How do you fit a small protein against a surface that mixes oily side chains, charged groups and exposed backbone? Each needs a different partner, and every polar group that gets buried must be repaid for the water it loses. That is the problem posed by this site on the RLR C-terminal domain of the human ATP-dependent RNA helicase DHX58.

The target sequence is: QRENQRQQFPVEHVQLLCINCMVAVGHGSDLRKVEGTHHVNVNPNFSNYYNVSRDPVVINKVFKDWKPGGVISCRNCGEVWGLQMIYKSVKLPVLKVRSMLLETPQGRIQAKKWSRVPFSVPDFDFLQHCA

The starting minibinder, whose 78 residues present two helices to the target, is: SSGLSPAERRMARIERMAEELGARHEAFLKESKRLLAEAEASGSPERMRQAEERVLNLADGVFELMDNFMDEVAKAQQ

The predicted pose of the binder on its target:
Amino acid sequence: QRENQRQQFPVEHVQLLCINCMVAVGHGSDLRKVEGTHHVNVNPNFSNYYNVSRDPVVINKVFKDWKPGGVISCRNCGEVWGLQMIYKSVKLPVLKVRSMLLETPQGRIQAKKWSRVPFSVPDFDFLQHCA
Amino acid sequence: SSGLSPAERRMARIERMAEELGARHEAFLKESKRLLAEAEASGSPERMRQAEERVLNLADGVFELMDNFMDEVAKAQQ
């Protein structure tokens, strides 16, 4: 029996809000985890809700298949959400969980870590995404 | 000081974080597979629960470092 008898919600019942301005910016069903840890929003329309910095800091170190890119910020209020990173030549918006307010059937939740959210996030399917 | 400008020191820190993040991520993937495999082989539900908690704790560390890295990059953009 699991020590964490946490309630699990279907991910399609989760909405993402900007932590600062509470504007609805995404849906839980659009989340994917890449290599077990990186949480990205794969909906192509998600880019309508954020700005990406134009002059990203150049970082010479590359970790695994990731290359950092520009800073992602809420288009409505400017709250920093994370980075648009490049994974195997694909640009993906990598999100800090602390920048999101999670609207669930049991109310709004602010999680400290993506590992601790009360829903399962599917793995990123690189071939499916690029098809 | 090390003879680097404040901006150069910030970039050096960001690059160290990127390197550490990569190493931590690789360690997480390797150790998570090992812990879960050993627990599975044991046949013990209690050992499986303990292994799963250890994996979550390792993931927490990677997420913390990732979030801190992204915050430092965002600061450098300003």
């Amino acid at each position: 029996q699991r020590e964490n008898q946490r309630q699990q919600f279907p991910v399609e019942h989760v909405q993402l809000l900007c932590i600062n301005c509470m504007v609805a910016v995404g849906h839980g069903s659009d989340l994917r985890k890449v290599e077990g840890t990186h949480h990205v929003n794969v909906n192509p329309n998600f880019s309508n809700y954020y700005n990406v910095s134009r002059d990203p800091v150049v970082i010479n170190k590359v970790f695994k298949d990731w290359k950092p890119g520009g800073v992602i910020s809420c288009r409505n209020c400017g709250e920093v959400w994370g980075l648009q990173m490049i994974y195997k030549s694909v640009k993906l918006p990598v999100l800090k969980v602390r920048s999101m307010l999670l609207e669930t059937p049991q109310g709004r939740i602010q999680a400290k870590k993506w590992s601790r959210v009360p829903f399962s996030v599917p793995d990123f399917d690189f071939l499916q995404h690029c098809a | 000081s090390s003879g680097l400008s404040p901006a150069e020191r910030r970039m050096a820190r960001i690059e160290r974080m990127a390197e550490e993040l990569g190493a931590r991520h690789e360690a997480f993937l390797k150790e998570s597979k090992r812990l879960l495999a050993e627990a599975e082989a044991s046949g013990s539900p209690e050992r499986m629960r303990q292994a799963e908690e250890r994996v979550l704790n390792l993931a927490d560390g990677v997420f913390e470092l990732m979030d801190n890295f992204m915050d430092e990059v965002a600061k450098a953009q300003q």

Every structure and outcome here reflects a computed view of the interface, not a laboratory measurement. Each trial mutates the binder and compares it with the baseline, the best design up to that point.

## Trial 1: positions 59, 64 and 70

Does Ala59→Asn/Glu64→Gln/Met70→Glu leave predicted binding better or worse? Far worse, so the starting design remains the baseline.

Binder Met70 normally rests against target Gly82, Leu83, Val94 and Lys96, while binder Ala59 and Glu64 only graze the surface. Putting a carboxylate on that largely nonpolar patch is a plausible cause. However, the variant cannot be placed reliably on the target, so there are no new contacts to check.

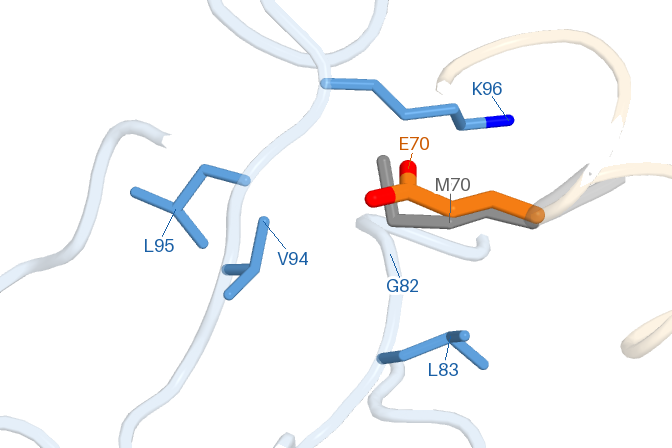
Met70→Glu beside target Gly82, Leu83, Val94 and Lys96, with the old side chain gray, the new one orange and target residues blue. Each close-up shows one of several predicted models, with close polar atoms joined by dashes; the text goes by what most predictions agree on, which may be fewer bonds.

## Trial 2: positions 19 and 67

Does Glu19→Asp/Asp67→Glu compromise recognition of the target? No, predicted recognition is about the same, and the baseline stays.

The longer acid at binder position 67 trades a salt bridge with target Arg98 for a hydrogen bond to the backbone of target Val97, perhaps an even exchange. Either acid at position 19 only brushes target Lys61.

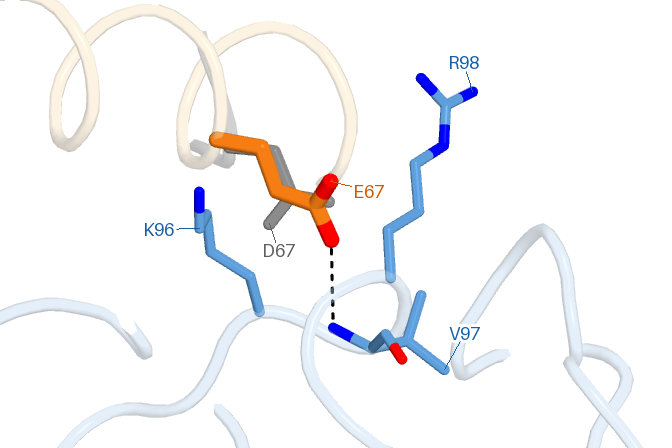
Asp67→Glu beside target Lys96, Val97 and Arg98.

## Trial 3: positions 19, 62 and 66

Is the Glu19→Asp/Val62→Tyr/Met66→Leu variant a stronger or weaker binder? Slightly stronger in the prediction, and all three mutations enter the baseline.

Binder Asp19 now forms a salt bridge with target Lys61. Tyr62 keeps valine's contact with target Thr37, and Leu66 stays against target His38 but loses target Phe63. The salt bridge may help, though the same aspartate does not form it in trial 2, so it seems to depend on its surroundings.

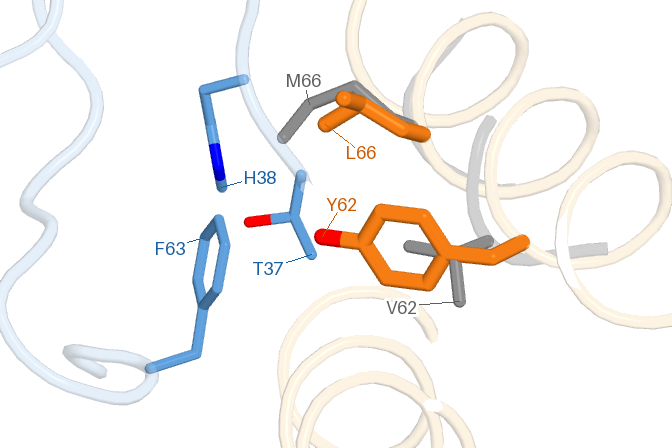
Val62→Tyr/Met66→Leu beside target Thr37, His38 and Phe63.

## Trial 4: positions 22, 57 and 68

What binding outcome would you expect from Gly22→Lys/Asn57→Ala/Asn68→Asp? It is predicted to be comparable to the baseline, which is retained.

Binder Lys22 leans on target Phe63, and Asp68 turns a hydrogen bond with target Arg98 into a salt bridge. Ala57, lacking an amide, gives up the hydrogen bond to target Arg116. These gains and losses may cancel.

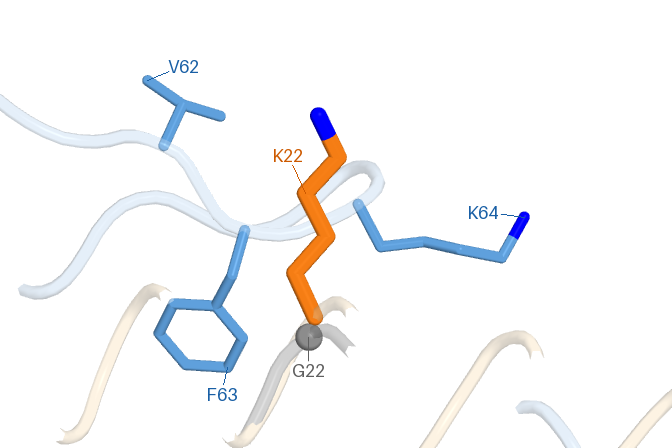
Gly22→Lys beside target Val62, Phe63 and Lys64.

## Trial 5: positions 64 and 73

Does Glu64→Leu/Val73→Ile leave the binder gripping the target better or worse? Neither; modelled binding looks about equal, and the pair is not kept.

Binder Leu64 cannot maintain glutamate's salt bridge to target Arg98, but binder Asp67 and Asp71 also pair with that arginine in the baseline, which may cushion the loss. Ile73 holds on to target Leu83 and loses target Ile59, so its extra carbon brings no wider contact.

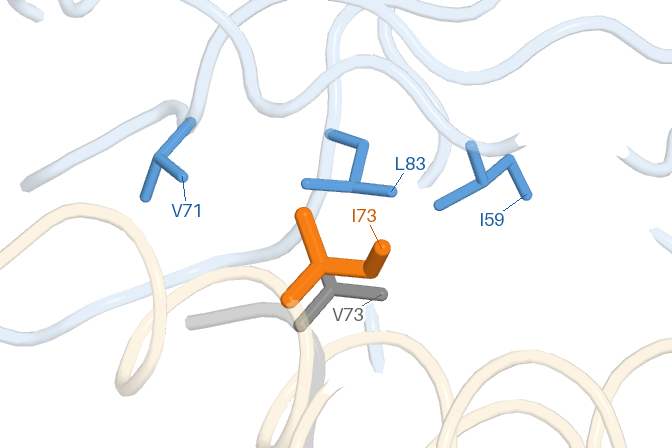
Val73→Ile beside target Ile59, Val71 and Leu83.

## Trial 6: positions 14, 21 and 56

Does Ile14→Gly/Leu21→Lys/Leu56→Tyr compromise recognition? Yes, predicted recognition suffers badly, and the baseline stands.

On the binder's first helix, Ile14 covers target Ile59 and Leu21 covers target Phe63. Glycine has no side chain and lysine ends in a charge, and both contacts fade. Tyr56 keeps leucine's contacts with target Ser115 and Arg116 and adds target Arg6. Lost nonpolar packing is therefore the likelier cause, although no mutation is tested alone.

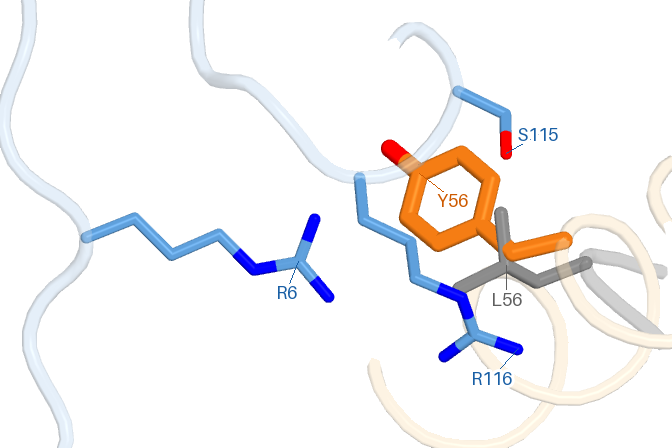
Leu56→Tyr beside target Arg6, Ser115 and Arg116.

## Trial 7: positions 71 and 74

Is the Asp71→Gln/Ala74→Trp variant a stronger or weaker binder? It is predicted to be far weaker and is set aside.

Neutral Gln71 loses the binder aspartate's salt bridges to target Lys96 and Arg98. Trp74 touches target Val71 and Val80, as alanine does, but the binder shifts on the target. Lost charge pairing, a ring too bulky for its space, or both could be responsible.

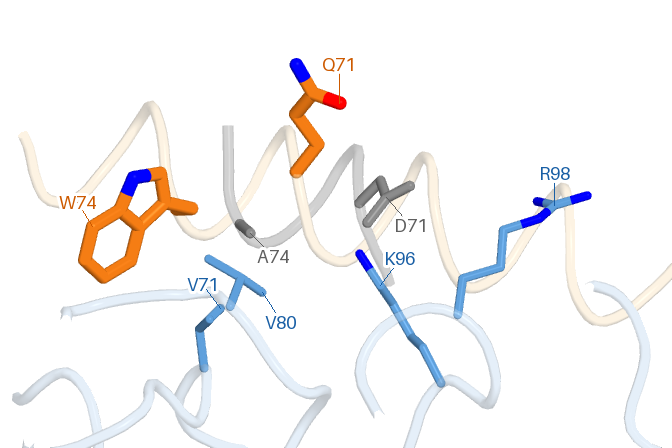
Asp71→Gln/Ala74→Trp beside target Val71, Val80, Lys96 and Arg98.

## Trial 8: positions 56 and 67

What is the expected outcome of Leu56→Met/Asp67→Glu? Predicted binding improves slightly, and both mutations are carried forward.

This time binder Glu67 reaches the backbone of target Val97 while keeping the salt bridge to target Arg98, with which it also makes a backbone hydrogen bond. Met56 stays against target Arg116 and leaves target Ser115. Glutamate's reach may explain the gain, but it brings no evident benefit in trial 2, and methionine could contribute.

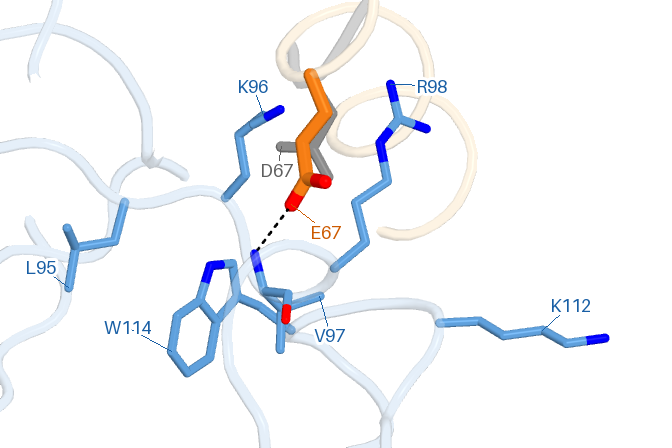
Asp67→Glu beside target Lys96, Val97, Arg98 and Trp114.

## Trial 9: positions 63 and 66

With Phe63→Glu/Leu66→Met, does the binder hold the target better or worse than the baseline? Neither; computed binding is about level, so the baseline is unchanged.

The binder's Phe63 ring lies against target Thr37, His39, Trp114 and Ser115. Glutamate instead contacts target Lys113 and Trp114, hydrogen-bonding to the latter's backbone. Met66 touches target Met85 as well as His38. The new contacts may compensate for the missing ring.

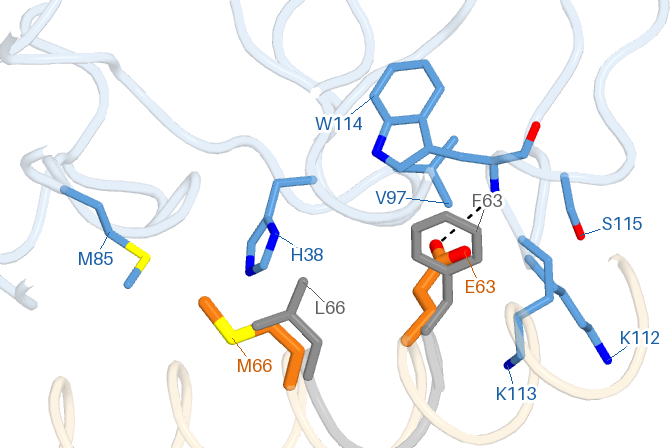
Phe63→Glu/Leu66→Met beside target His38, Met85, Lys113 and Trp114.

## Trial 10: positions 70 and 74

Does Met70→His/Ala74→Trp compromise recognition? Yes, severely according to the prediction, and neither mutation is kept.

Both new side chains touch the same target residues as the old ones, so those contacts alone do not explain the drop. Histidine is more polar and rigid than methionine, and tryptophan is much larger than alanine, so the fit may be poorer. Nearby, binder Glu67 loses its backbone hydrogen bonds with target Val97 and Arg98.

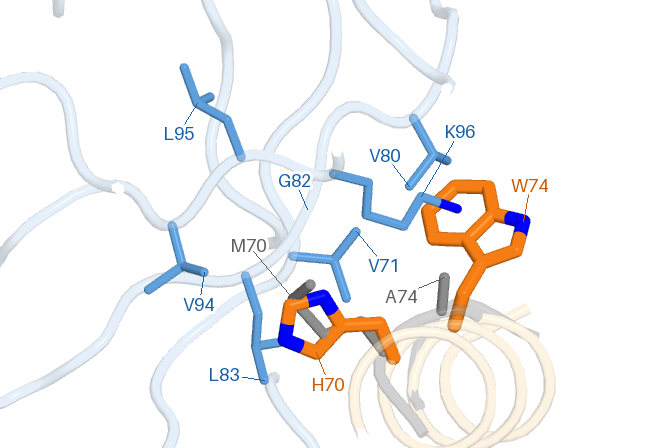
Met70→His/Ala74→Trp beside target Val71, Val80, Leu83 and Val94.

## Trial 11: positions 56 and 77

Is the Met56→Tyr/Gln77→His variant stronger or weaker? Neither; its predicted binding is on par with the baseline, which stays.

Binder His77 retains glutamine's hydrogen bond to target Ser53 and adds bonds to the backbone of target Asp55 and Val57. Tyr56 exchanges target Arg116 for target Glu3 and Ser115. Extra hydrogen bonds need not pay, since they replace bonds to water. The tolerance of Tyr56 here also points toward the first-helix mutations as the trouble in trial 6.

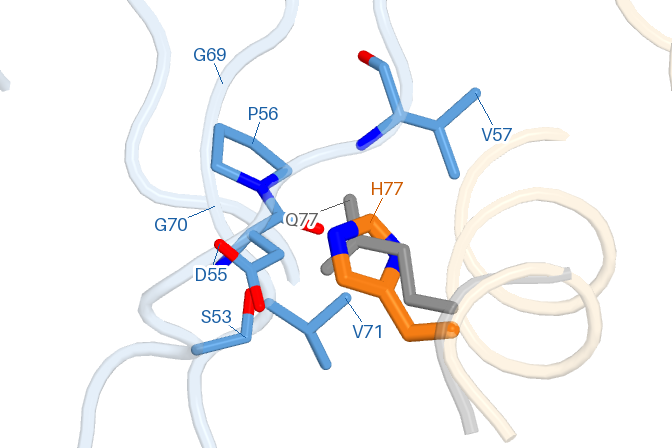
Gln77→His beside target Ser53, Asp55, Pro56 and Val57.

## Trial 12: positions 22 and 73

What should you expect from Gly22→Met/Val73→Ile? Predicted binding is comparable, and the baseline is retained.

Binder Met22 settles against target Phe63, which glycine scarcely reaches. Ile73 keeps target Val57 and swaps target Leu83 for Ile59. Together with trials 4 and 5, this suggests that added bulk at these positions is tolerated but earns little.

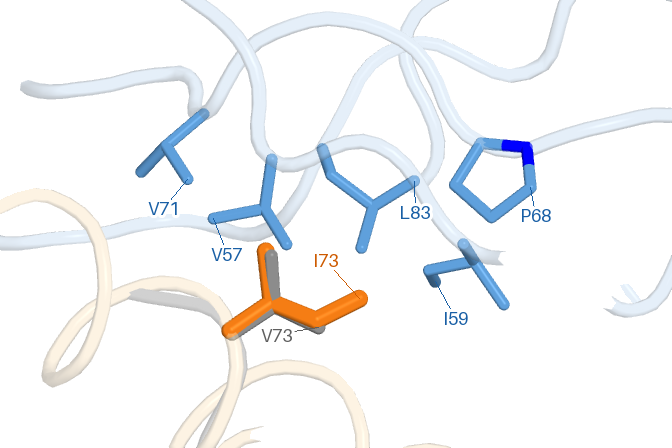
Val73→Ile beside target Val57, Ile59 and Leu83.

## Trial 13: positions 22 and 70

Does Gly22→Pro/Met70→Gln leave predicted binding better or worse? Far worse, so both mutations are dropped.

Binder Gln70 keeps target Leu83 but loses methionine's contacts with target Gly82, Val94 and Lys96. The two side chains are similar in length, which suggests that the polar amide suits this patch poorly. Pro22 gains contact with target Phe63, but proline can distort a helix and may share the blame.

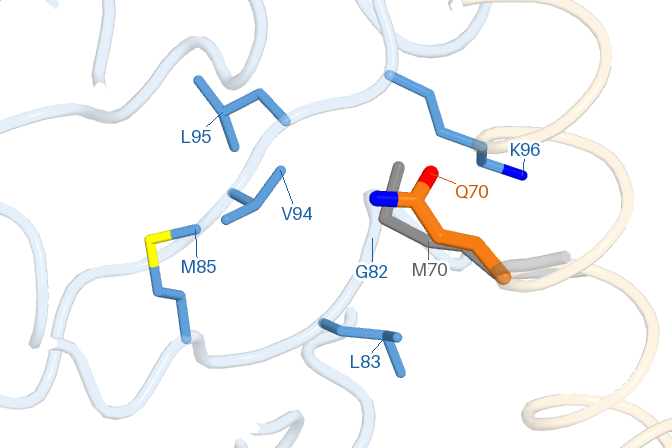
Met70→Gln beside target Gly82, Leu83, Val94 and Lys96.

## Trial 14: positions 15 and 59

Does Glu15→Asp/Ala59→Gln compromise recognition? No, predicted recognition improves, and the pair joins the baseline.

Where alanine only skims target Ser115, binder Gln59 rests against it and hydrogen-bonds to the backbone of target Gly36. Binder Glu53 also gains a salt bridge to target Arg116. Asp15 lightly touches target Ile59, Asn60 and Lys61, whereas Glu15 has no lasting contact. Glutamine's bridging of two target loops seems the likelier benefit, though the mutations are not separated.

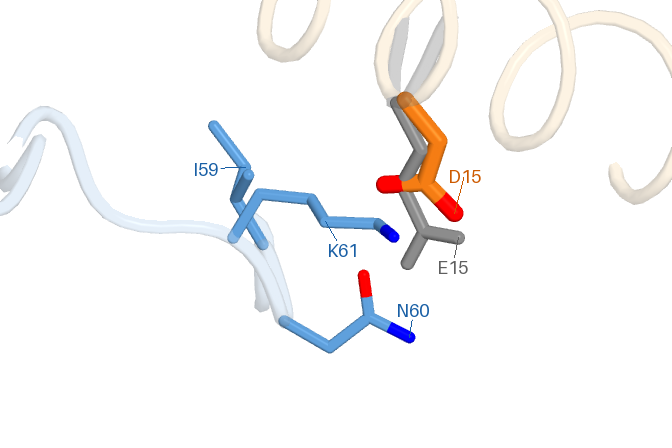
Glu15→Asp beside target Ile59, Asn60 and Lys61.

## Trial 15: positions 60, 62 and 77

Is the Asp60→Glu/Tyr62→His/Gln77→Tyr variant a stronger or weaker binder? Far weaker as modelled, and the baseline holds.

Binder Glu60 preserves aspartate's bonds to target Ser115 and Arg116. His62 hydrogen-bonds to target Thr37 but loses the packing and hydrogen bond that tyrosine now makes with target His38. Tyr77 gives up target Ser53 and Val71 while bonding to the backbone of target Pro56, Val57 and Val58. The losses may outweigh the gains, but the contacts do not clearly account for so large a fall.

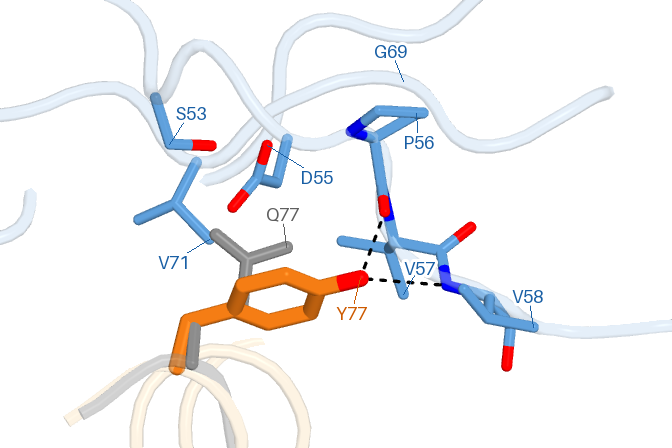
Gln77→Tyr beside target Ser53, Pro56, Val57, Val58 and Val71.

## Trial 16: positions 25 and 62

What is the expected outcome of His25→Gly/Tyr62→Val? Predicted binding is impaired, and the mutations are not kept.

Gly25 removes the binder histidine's hydrogen bonds to target Glu35 and Thr37 and may loosen the helix. Binder Val62 still touches target Thr37 but no longer reaches target His38. Both mutations withdraw contacts from the same stretch of the target, so either could matter.

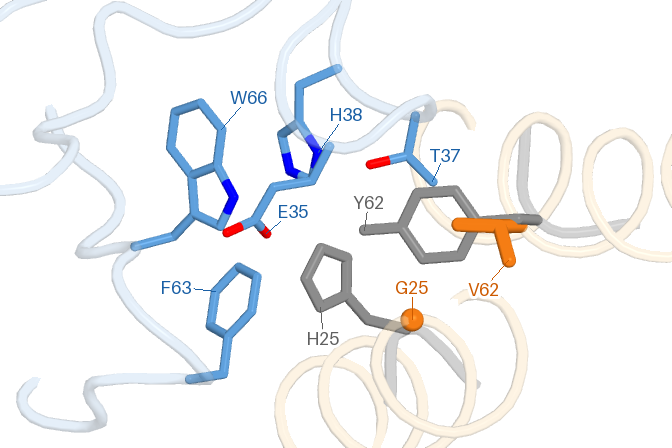
His25→Gly/Tyr62→Val beside target Glu35, Thr37 and His38.

## What the target asks of a binder

The best design comes from trial 14 and carries Glu15→Asp/Glu19→Asp/Leu56→Met/Ala59→Gln/Val62→Tyr/Met66→Leu/Asp67→Glu. It is predicted to bind far better than the start, with a confidently modelled interface.

Its sequence is: SSGLSPAERRMARIDRMADELGARHEAFLKESKRLLAEAEASGSPERMRQAEERVMNLQDGYFELLENFMDEVAKAQQ

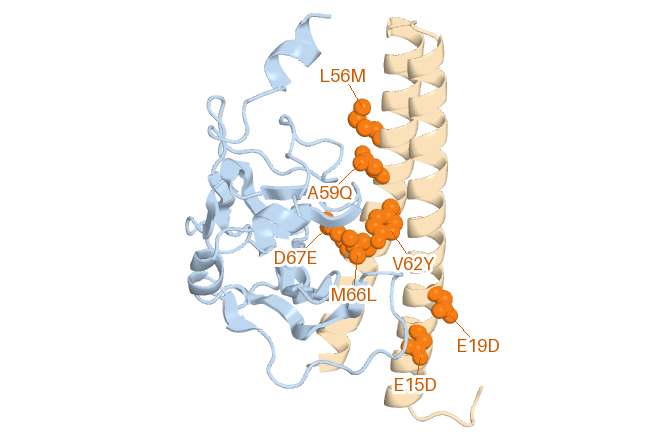
The final complex, with the target pale blue, the binder pale orange and the side chains that differ from the start as orange spheres.

The predictions favor nonpolar packing flanked by polar contacts, although grouped mutations make each position's role an inference. On the binder's second helix, they favor flexible, nonpolar Met70 against target Leu83 and Val94, with small Ala74 nearby. On the first, they favor hydrophobic Ile14 and Leu21 over target Ile59 and Phe63.

Around these, binder acids at 67 and 71 meet target Lys96 and Arg98, and those at 53 and 60 meet target Arg116. Binder His25, Gln59 and Tyr62 have the reach and hydrogen-bonding groups to engage the target from Glu35 to His38. Binder positions 56, 63, 64 and 73 appear more forgiving.

The designs that fare poorly in the predictions suggest what to avoid: a polar or charged residue at 70, tryptophan at 74, removing the acid at 71, stripping the first helix of its hydrophobic contacts, and giving up the hydrogen bonds made by His25 and Tyr62.